An exposed β-strand edge flanked by helices poses a mixed chemical problem. A binder has to satisfy backbone hydrogen bonds, cover greasy side chains and accommodate the lysines and arginines around them. That was the site on this target, a stress-response A/B barrel domain-containing protein from Gammaproteobacteria. Every structure and outcome below came from computer modelling, so binding was predicted and never measured.

Target sequence: MKKYLQSLMFLVLIFTVTISHAQEDSRVSHVVVVWLKEPGNTQMREQFINASRALETLPGVLSRHVSAVIPSDRPKVDDTFDVAVTVTFKNAEALKNYMRNQKHKDMLNKQLKPLVNRIVVYNFGNI

Starting minibinder: MVVFENGRFMMDIELPGDDADLDWEYFQFMQENQFDIIAARNGDDSEESRALLAEAEEYERAYERRRAARAAAQ

Predicted structure:
Amino acid sequence: MKKYLQSLMFLVLIFTVTISHAQEDSRVSHVVVVWLKEPGNTQMREQFINASRALETLPGVLSRHVSAVIPSDRPKVDDTFDVAVTVTFKNAEALKNYMRNQKHKDMLNKQLKPLVNRIVVYNFGNI
Amino acid sequence: MVVFENGRFMMDIELPGDDADLDWEYFQFMQENQFDIIAARNGDDSEESRALLAEAEEYERAYERRRAARAAAQ
């Protein structure tokens, strides 16, 4: 009796973990690569990074990281940009709402746009 | 340049010089509308979708004309 009960508990634990891991991953990644008006300028990079951090608390953001480029000796690694941002959302709807958020638009227009010379955006995930 | 292929979205926008406000407006329009544009291109044939695609094409043509004009002036 006790032996079968312990075996049943292990089966339930394995089953519940398996069900949790089988959940569909609908996450979307939003990656932004930025060339600033003064390439390599440390103070301008810090200005962008500090202003950009305010966007971390916006609705729908699962994680957000903004940092300067890491220089590379590898020729196929592009290190010509100044700063990059990685953002993860639960799904495409969250990313859409983030792009339309008024605080996001105001921050970009007032604080980030004046610093930017070129911007590249990649969105990817299961949509 | 804006790309919508194989479930992926990419933009590469240059903002140098006197046209930066217009180029930024193009960037913001594409960011805000990317999913509706994808849906429209995937066969959503409504008056709203046709109008959206026409607006997106106008923004893209205008951006490319400005970019070409800048390149010719250098």

The binder laid its second strand along target residues N117 to N123, while its first helix faced the target's helices from A92 to K113. Each candidate was compared with the parent sequence, meaning the best design up to that point. Swaps always refer to the binder, and any residue numbered above 74 belongs to the target.

What D12→S with D36→T did, basically, was reduce predicted binding. Both aspartates had formed salt bridges, D12 with the target's R118 and D36 with its K96 and R100. Serine only grazed the target strand, and threonine made no lasting contact. Losing acids opposite basic residues was the likely cost, though the two swaps could not be separated.

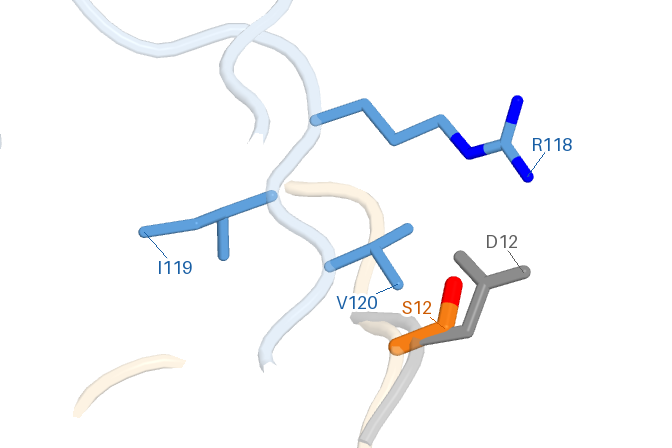
D12→S beside target R118, I119 and V120, with the old side chain gray, the new one orange and target residues blue. Dashes in these pictures mark polar contacts in a single prediction; the text follows the consensus of the predictions, so the two can differ.

Regarding the target, the candidate with I13→Q and Q28→D was predicted to be a far worse binder than the parent sequence. D28 traded a hydrogen bond to the target's N109 for a salt bridge with K113. However, the binder shifted, and its positions 9, 11 and 13 lost their backbone hydrogen bonds to the target strand. The new charge pair apparently could not make up for that.

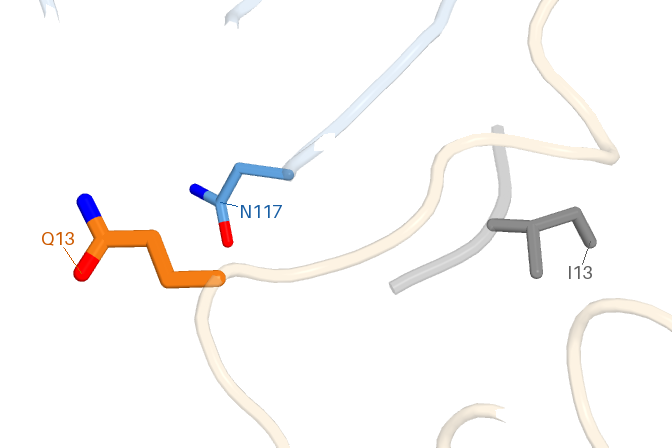
I13→Q near target N117, with the old binder superimposed on the new pose.

The candidate carrying F9→Y, M11→Q, F27→I and E32→Y probably bound much worse, going by the model. Strand pairing survived at positions 9 and 11. I27 still touched the target's I119 but no longer V121, and Y32 lay against R100 and K105 without glutamate's salt bridge to K105. The missing charge, the smaller side chain at 27 and a polar residue beside V121 could each have contributed.

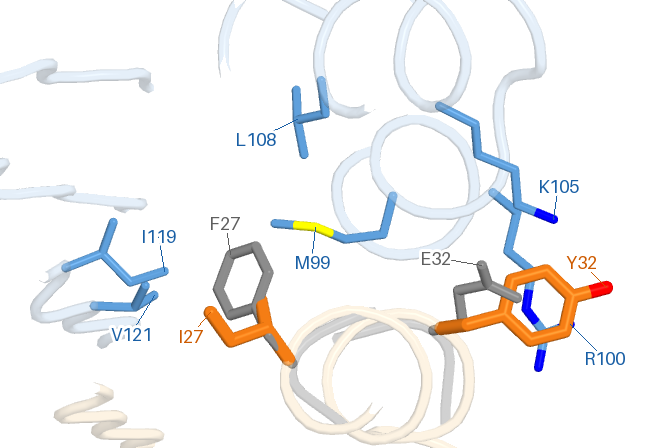
E32→Y and F27→I with target M99, R100, K105, L108, I119 and V121.

As a variant of the parent sequence, the combination of M11→G, F27→L, Q31→E and F35→S was a far weaker binder in the prediction. Glycine, a poor strand former, lost the backbone bond to the target's V121, and L27 reached only I119. F35 had covered the target's A92, L95, K96 and I127, whereas serine merely brushed K96. Stripping away so much hydrophobic surface likely outweighed E31's new hydrogen bond to N123.

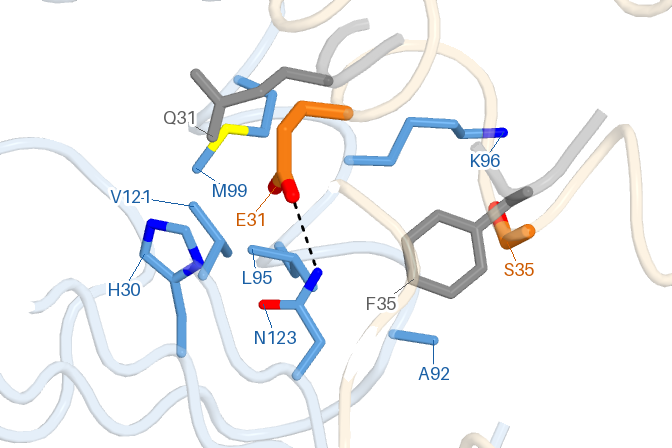
Q31→E and F35→S among target H30, A92, L95, K96, M99, V121 and N123.

The predicted effect on affinity of M10→Y, D12→N, A20→V and E32→V was detrimental. Y10 extended its contact from the target's Y122 to V120, while position 20 stayed marginal. N12 kept a hydrogen bond to R118 without the charge pairing, and V32 gave up both the salt bridge to K105 and the backbone bond to R100. Neutralizing the acids again looked like the trouble.

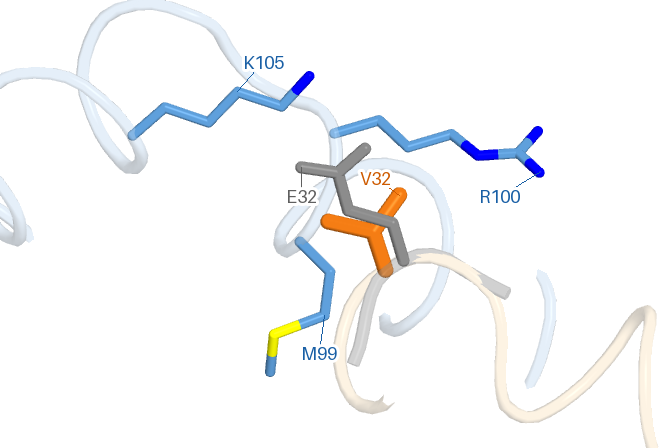
E32→V beside target M99, R100 and K105.

What G7→T, F9→L, D12→F and F27→I did together was sharply reduce modelled binding. T7 reached the target's N123, but L9 lost hold of it, and F12 had no way to form a salt bridge with R118. The binder moved, and its positions 11 and 13 also lost their backbone bonds. The strand pairing had come apart, with no single swap identifiable as the cause.

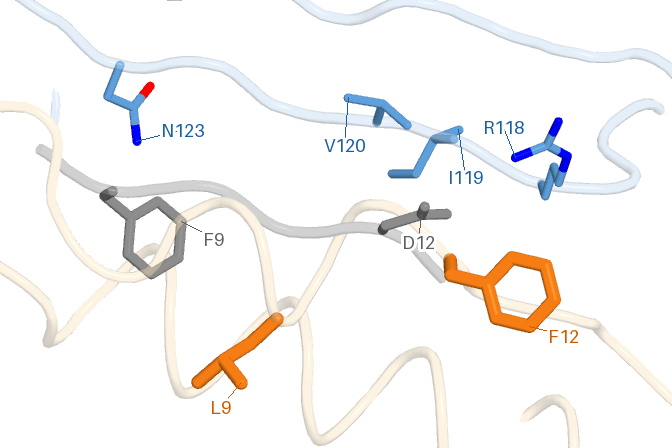
D12→F and F9→L with target R118, I119, V120 and N123.

Against this target, the D12→F and W24→L candidate was computed to be far worse than the parent sequence. F12 rested on the target's R118 and V120 without the salt bridge. L24 still touched L108 and K113, but leucine lacks the indole NH with which tryptophan could hydrogen-bond to N109. Both swaps kept contact while giving up polar chemistry, which may explain the drop.

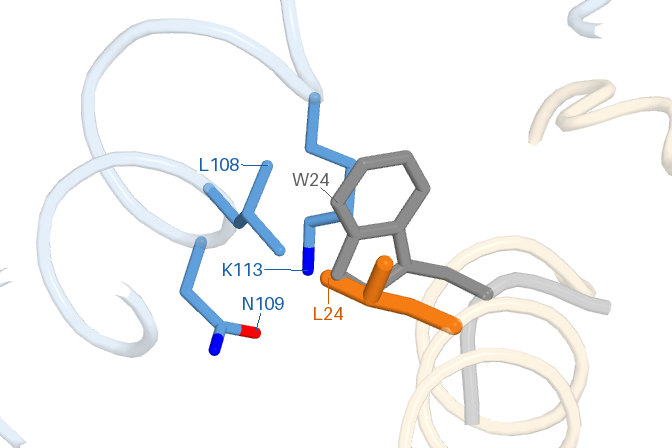
W24→L against target L108, N109 and K113.

With L15→M, D21→L, Q31→K and E32→Y, the binder probably bound far worse, according to the prediction. The model could not place it reliably, so there were no new contacts to read. The swaps removed the acids that had paired with the target's K113 and K105 and added a lysine, plausibly a poor match for such a basic surface.

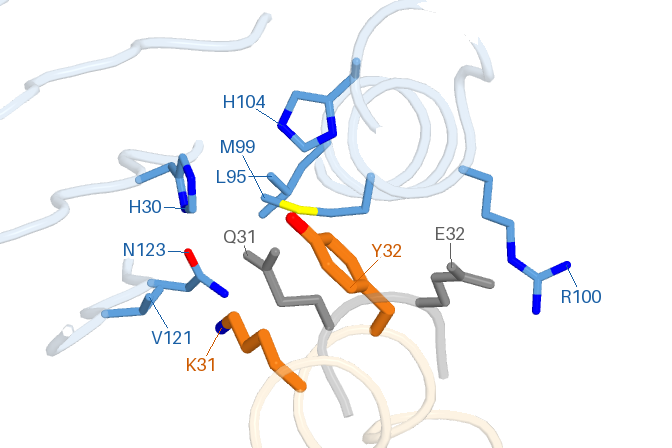
Q31→K and E32→Y, superimposed on the earlier design's pose, with target H30, L95, M99, R100, H104, V121 and N123.

The variant with R8→N, M11→F, Q31→E and Q34→E was predicted to be about as effective as the parent sequence, which stayed in place. N8 gained contact with the target's F124 and a hydrogen bond to the G125 backbone. F11 kept the backbone bond to V121, E31 stayed against M99, and E34 still hydrogen-bonded to N123. The binder's F27 slipped off V121 and its F35 off A92, so small gains and losses may have cancelled.

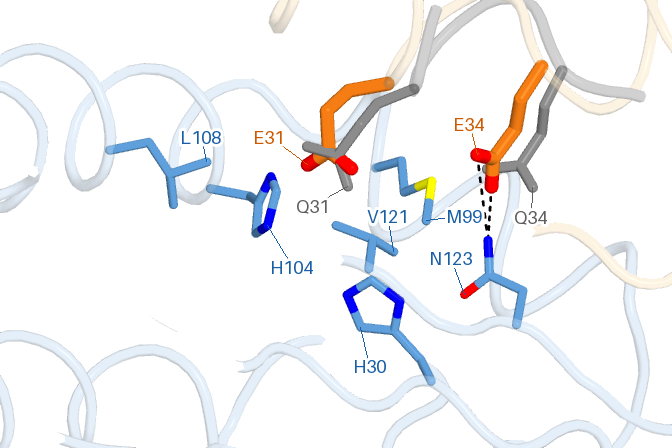
Q31→E and Q34→E with target H30, M99, H104, L108, V121 and N123.

The expected effect on affinity of D12→I, L15→V, A20→T and D21→T was strongly detrimental. The salt bridges from position 12 to the target's R118 and from 21 to K113 disappeared, and neither threonine held a contact. The shorter V15 lost leucine's contact with V116 and its backbone bond to N117. That end of the interface seemed to have lost both charged and hydrophobic anchoring.

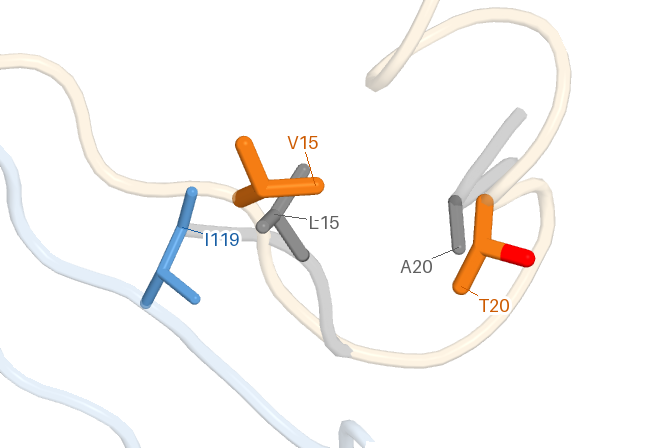
L15→V and A20→T with target I119, the old binder overlaid on the new pose.

What M10→Q, D12→E, L15→K and D21→N did, in the model, was greatly reduce binding. Q10 touched the target's V120 and Y122, and E12 preserved the salt bridge to R118. But N21 let go of K113, K15 only skimmed N117, and the backbone bonds from binder positions 13 and 15 were gone. An acid at 12 was evidently not enough once the neighboring strand pairing frayed.

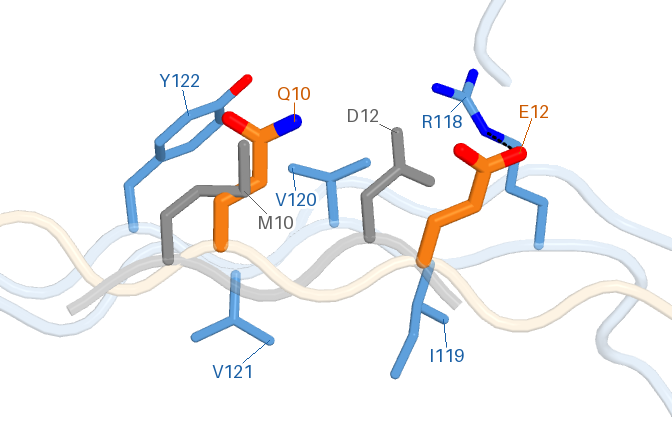
D12→E and M10→Q along target R118, I119, V120, V121 and Y122.

Regarding the target, the L15→F and F35→L candidate was a better predicted binder than the parent sequence. F15 kept the backbone bond to the target's N117 and spread its contact from V116 across N117, R118 and I119. L35 still covered A92, L95 and I127, though not K96. The binder's W24 gained V116 and I119 while losing its hydrogen bond to N109. The broader packing at 15 was a plausible reason, although neither swap was tested alone. Both were carried forward into the new parent sequence.

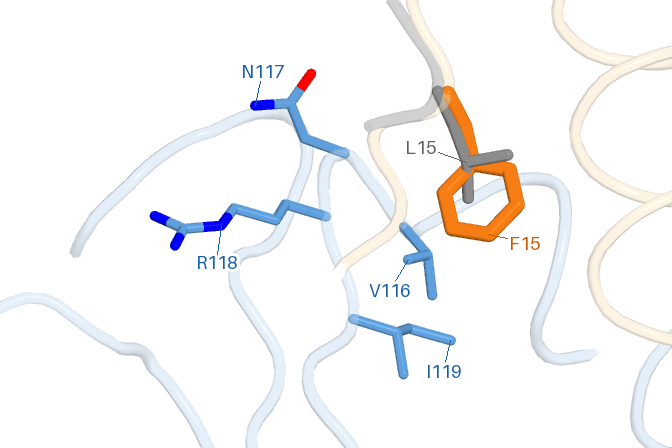
L15→F against target V116, N117, R118 and I119.

The candidate adding R8→Y, D23→A, Q28→M and L35→V probably bound better than that new parent, by the model's estimate. Q28 had been only loosely near the target's K105 and L108, whereas methionine settled against both, a sensible match for leucine and the aliphatic stem of lysine. V35 contacted A92 and K96 but left L95 and I127. The binder's W24 regained its N109 hydrogen bond and withdrew from V116 and I119. Y8 remained peripheral and A23 made no steady contact. Credit could not be divided, and all four swaps entered the parent sequence.

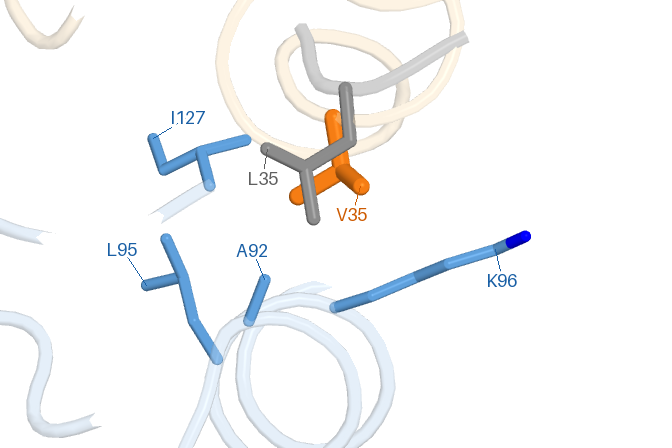
L35→V with target A92, L95, K96 and I127.

As a variant of this parent, I13→V with W24→H, V35→I and I38→L was predicted to be a weaker binder. V13 kept its backbone bond to the target's I119, L38 stayed on I127, and I35 exchanged A92 for L95 and I127. The smaller H24 still touched L108 and K113 but made no hydrogen bond to N109, and the binder's F15 lost R118. Reduced bulk at 24 was one possible cause.

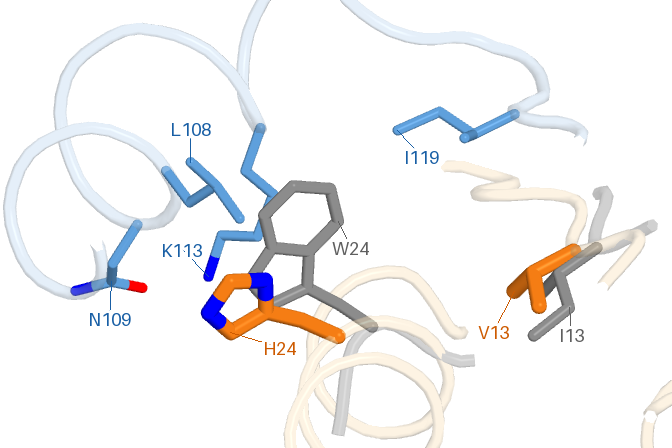
W24→H and I13→V with target L108, N109, K113 and I119.

The computed effect on affinity of F9→M, E14→R, F27→G and M28→F was severely detrimental. M9 preserved the contacts with the target's N123, and F28 added M99. However, R14 put a positive charge beside R118, and G27 abandoned I119. The binder's E32 and D36 also lost their polar bonds to R100. Charge repulsion and a glycine that could destabilize the helix were both reasonable suspects.

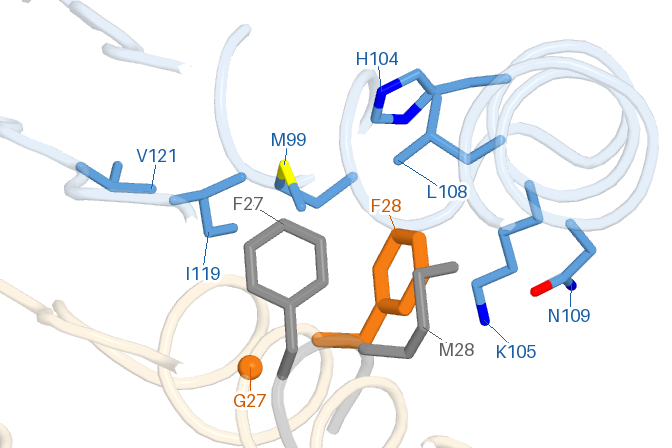
M28→F and F27→G with target M99, H104, K105, L108, N109, I119 and V121.

What E14→I with A39→R did was lower predicted binding. I14 lay against the target's R118 as glutamate had, and R39 gained a salt bridge to E93, so the contacts did not explain the decline. Losing a negative charge near R118 might have mattered even without a direct salt bridge.

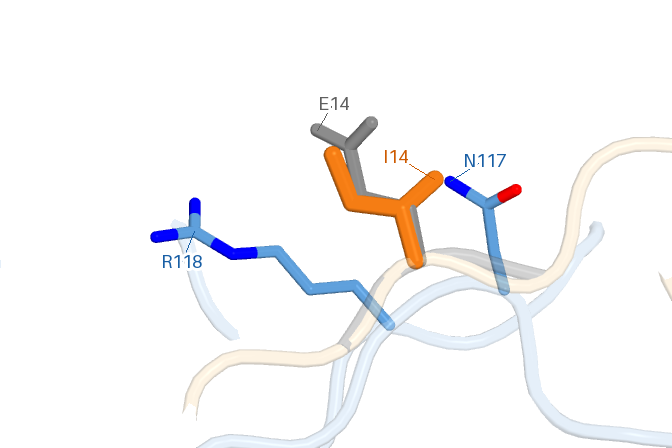
E14→I beside target N117 and R118.

For this target, the D12→E and Y26→L candidate was modelled as a worse binder than the parent sequence. E12 retained both the salt bridge to the target's R118 and the contact with V120, and position 26 had no stable target contact before or after. The contacts left the result unexplained, though glutamate's extra flexibility or a change within the binder's own fold could have contributed.

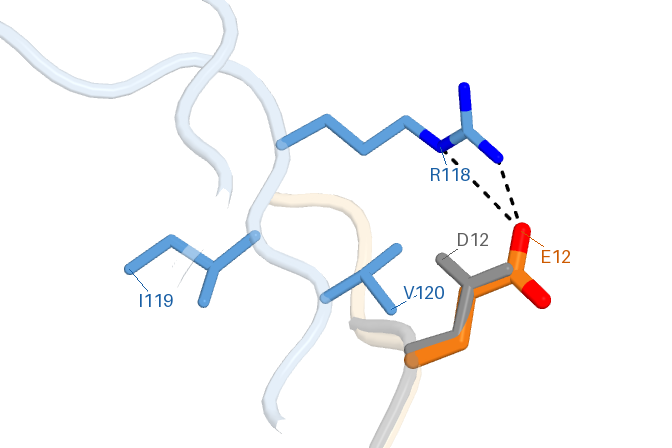
D12→E with target R118, I119 and V120.

The best design overall carried R8→Y, L15→F, D23→A, Q28→M and F35→V. It was predicted to bind far better than the start, with a confidently modelled interface.

Final sequence: MVVFENGYFMMDIEFPGDDADLAWEYFMFMQENQVDIIAARNGDDSEESRALLAEAEEYERAYERRRAARAAAQ

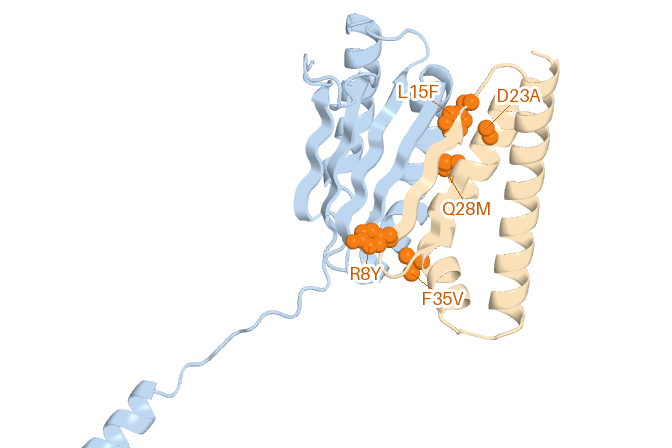
The final complex, with the target pale blue, the binder pale orange and side chains that differ from the start as orange spheres.

What the predictions favored, bearing in mind that every swap came in a group, was an intact strand pairing from binder positions 9, 11, 13 and 15 to target N123, V121, I119 and N117. Around it they favored hydrophobic cover from the binder: phenylalanine at 15 over V116 to I119, tryptophan at 24 against L108 and K113, phenylalanine at 27 on I119, and methionine at 28 against K105 and L108. Position 35 needed some nonpolar character, but valine was large enough.

The target's basic residues were best met by binder acids, with D12 facing R118, E14 nearby, D21 facing K113, E32 facing K105, and D36 facing K96 and R100. The changes to avoid, on these predictions, were neutralizing those acids, placing positive charge beside R118, shrinking 24 or 27, putting glycine into the contacting strand or helix, and putting a short or charged side chain at 15.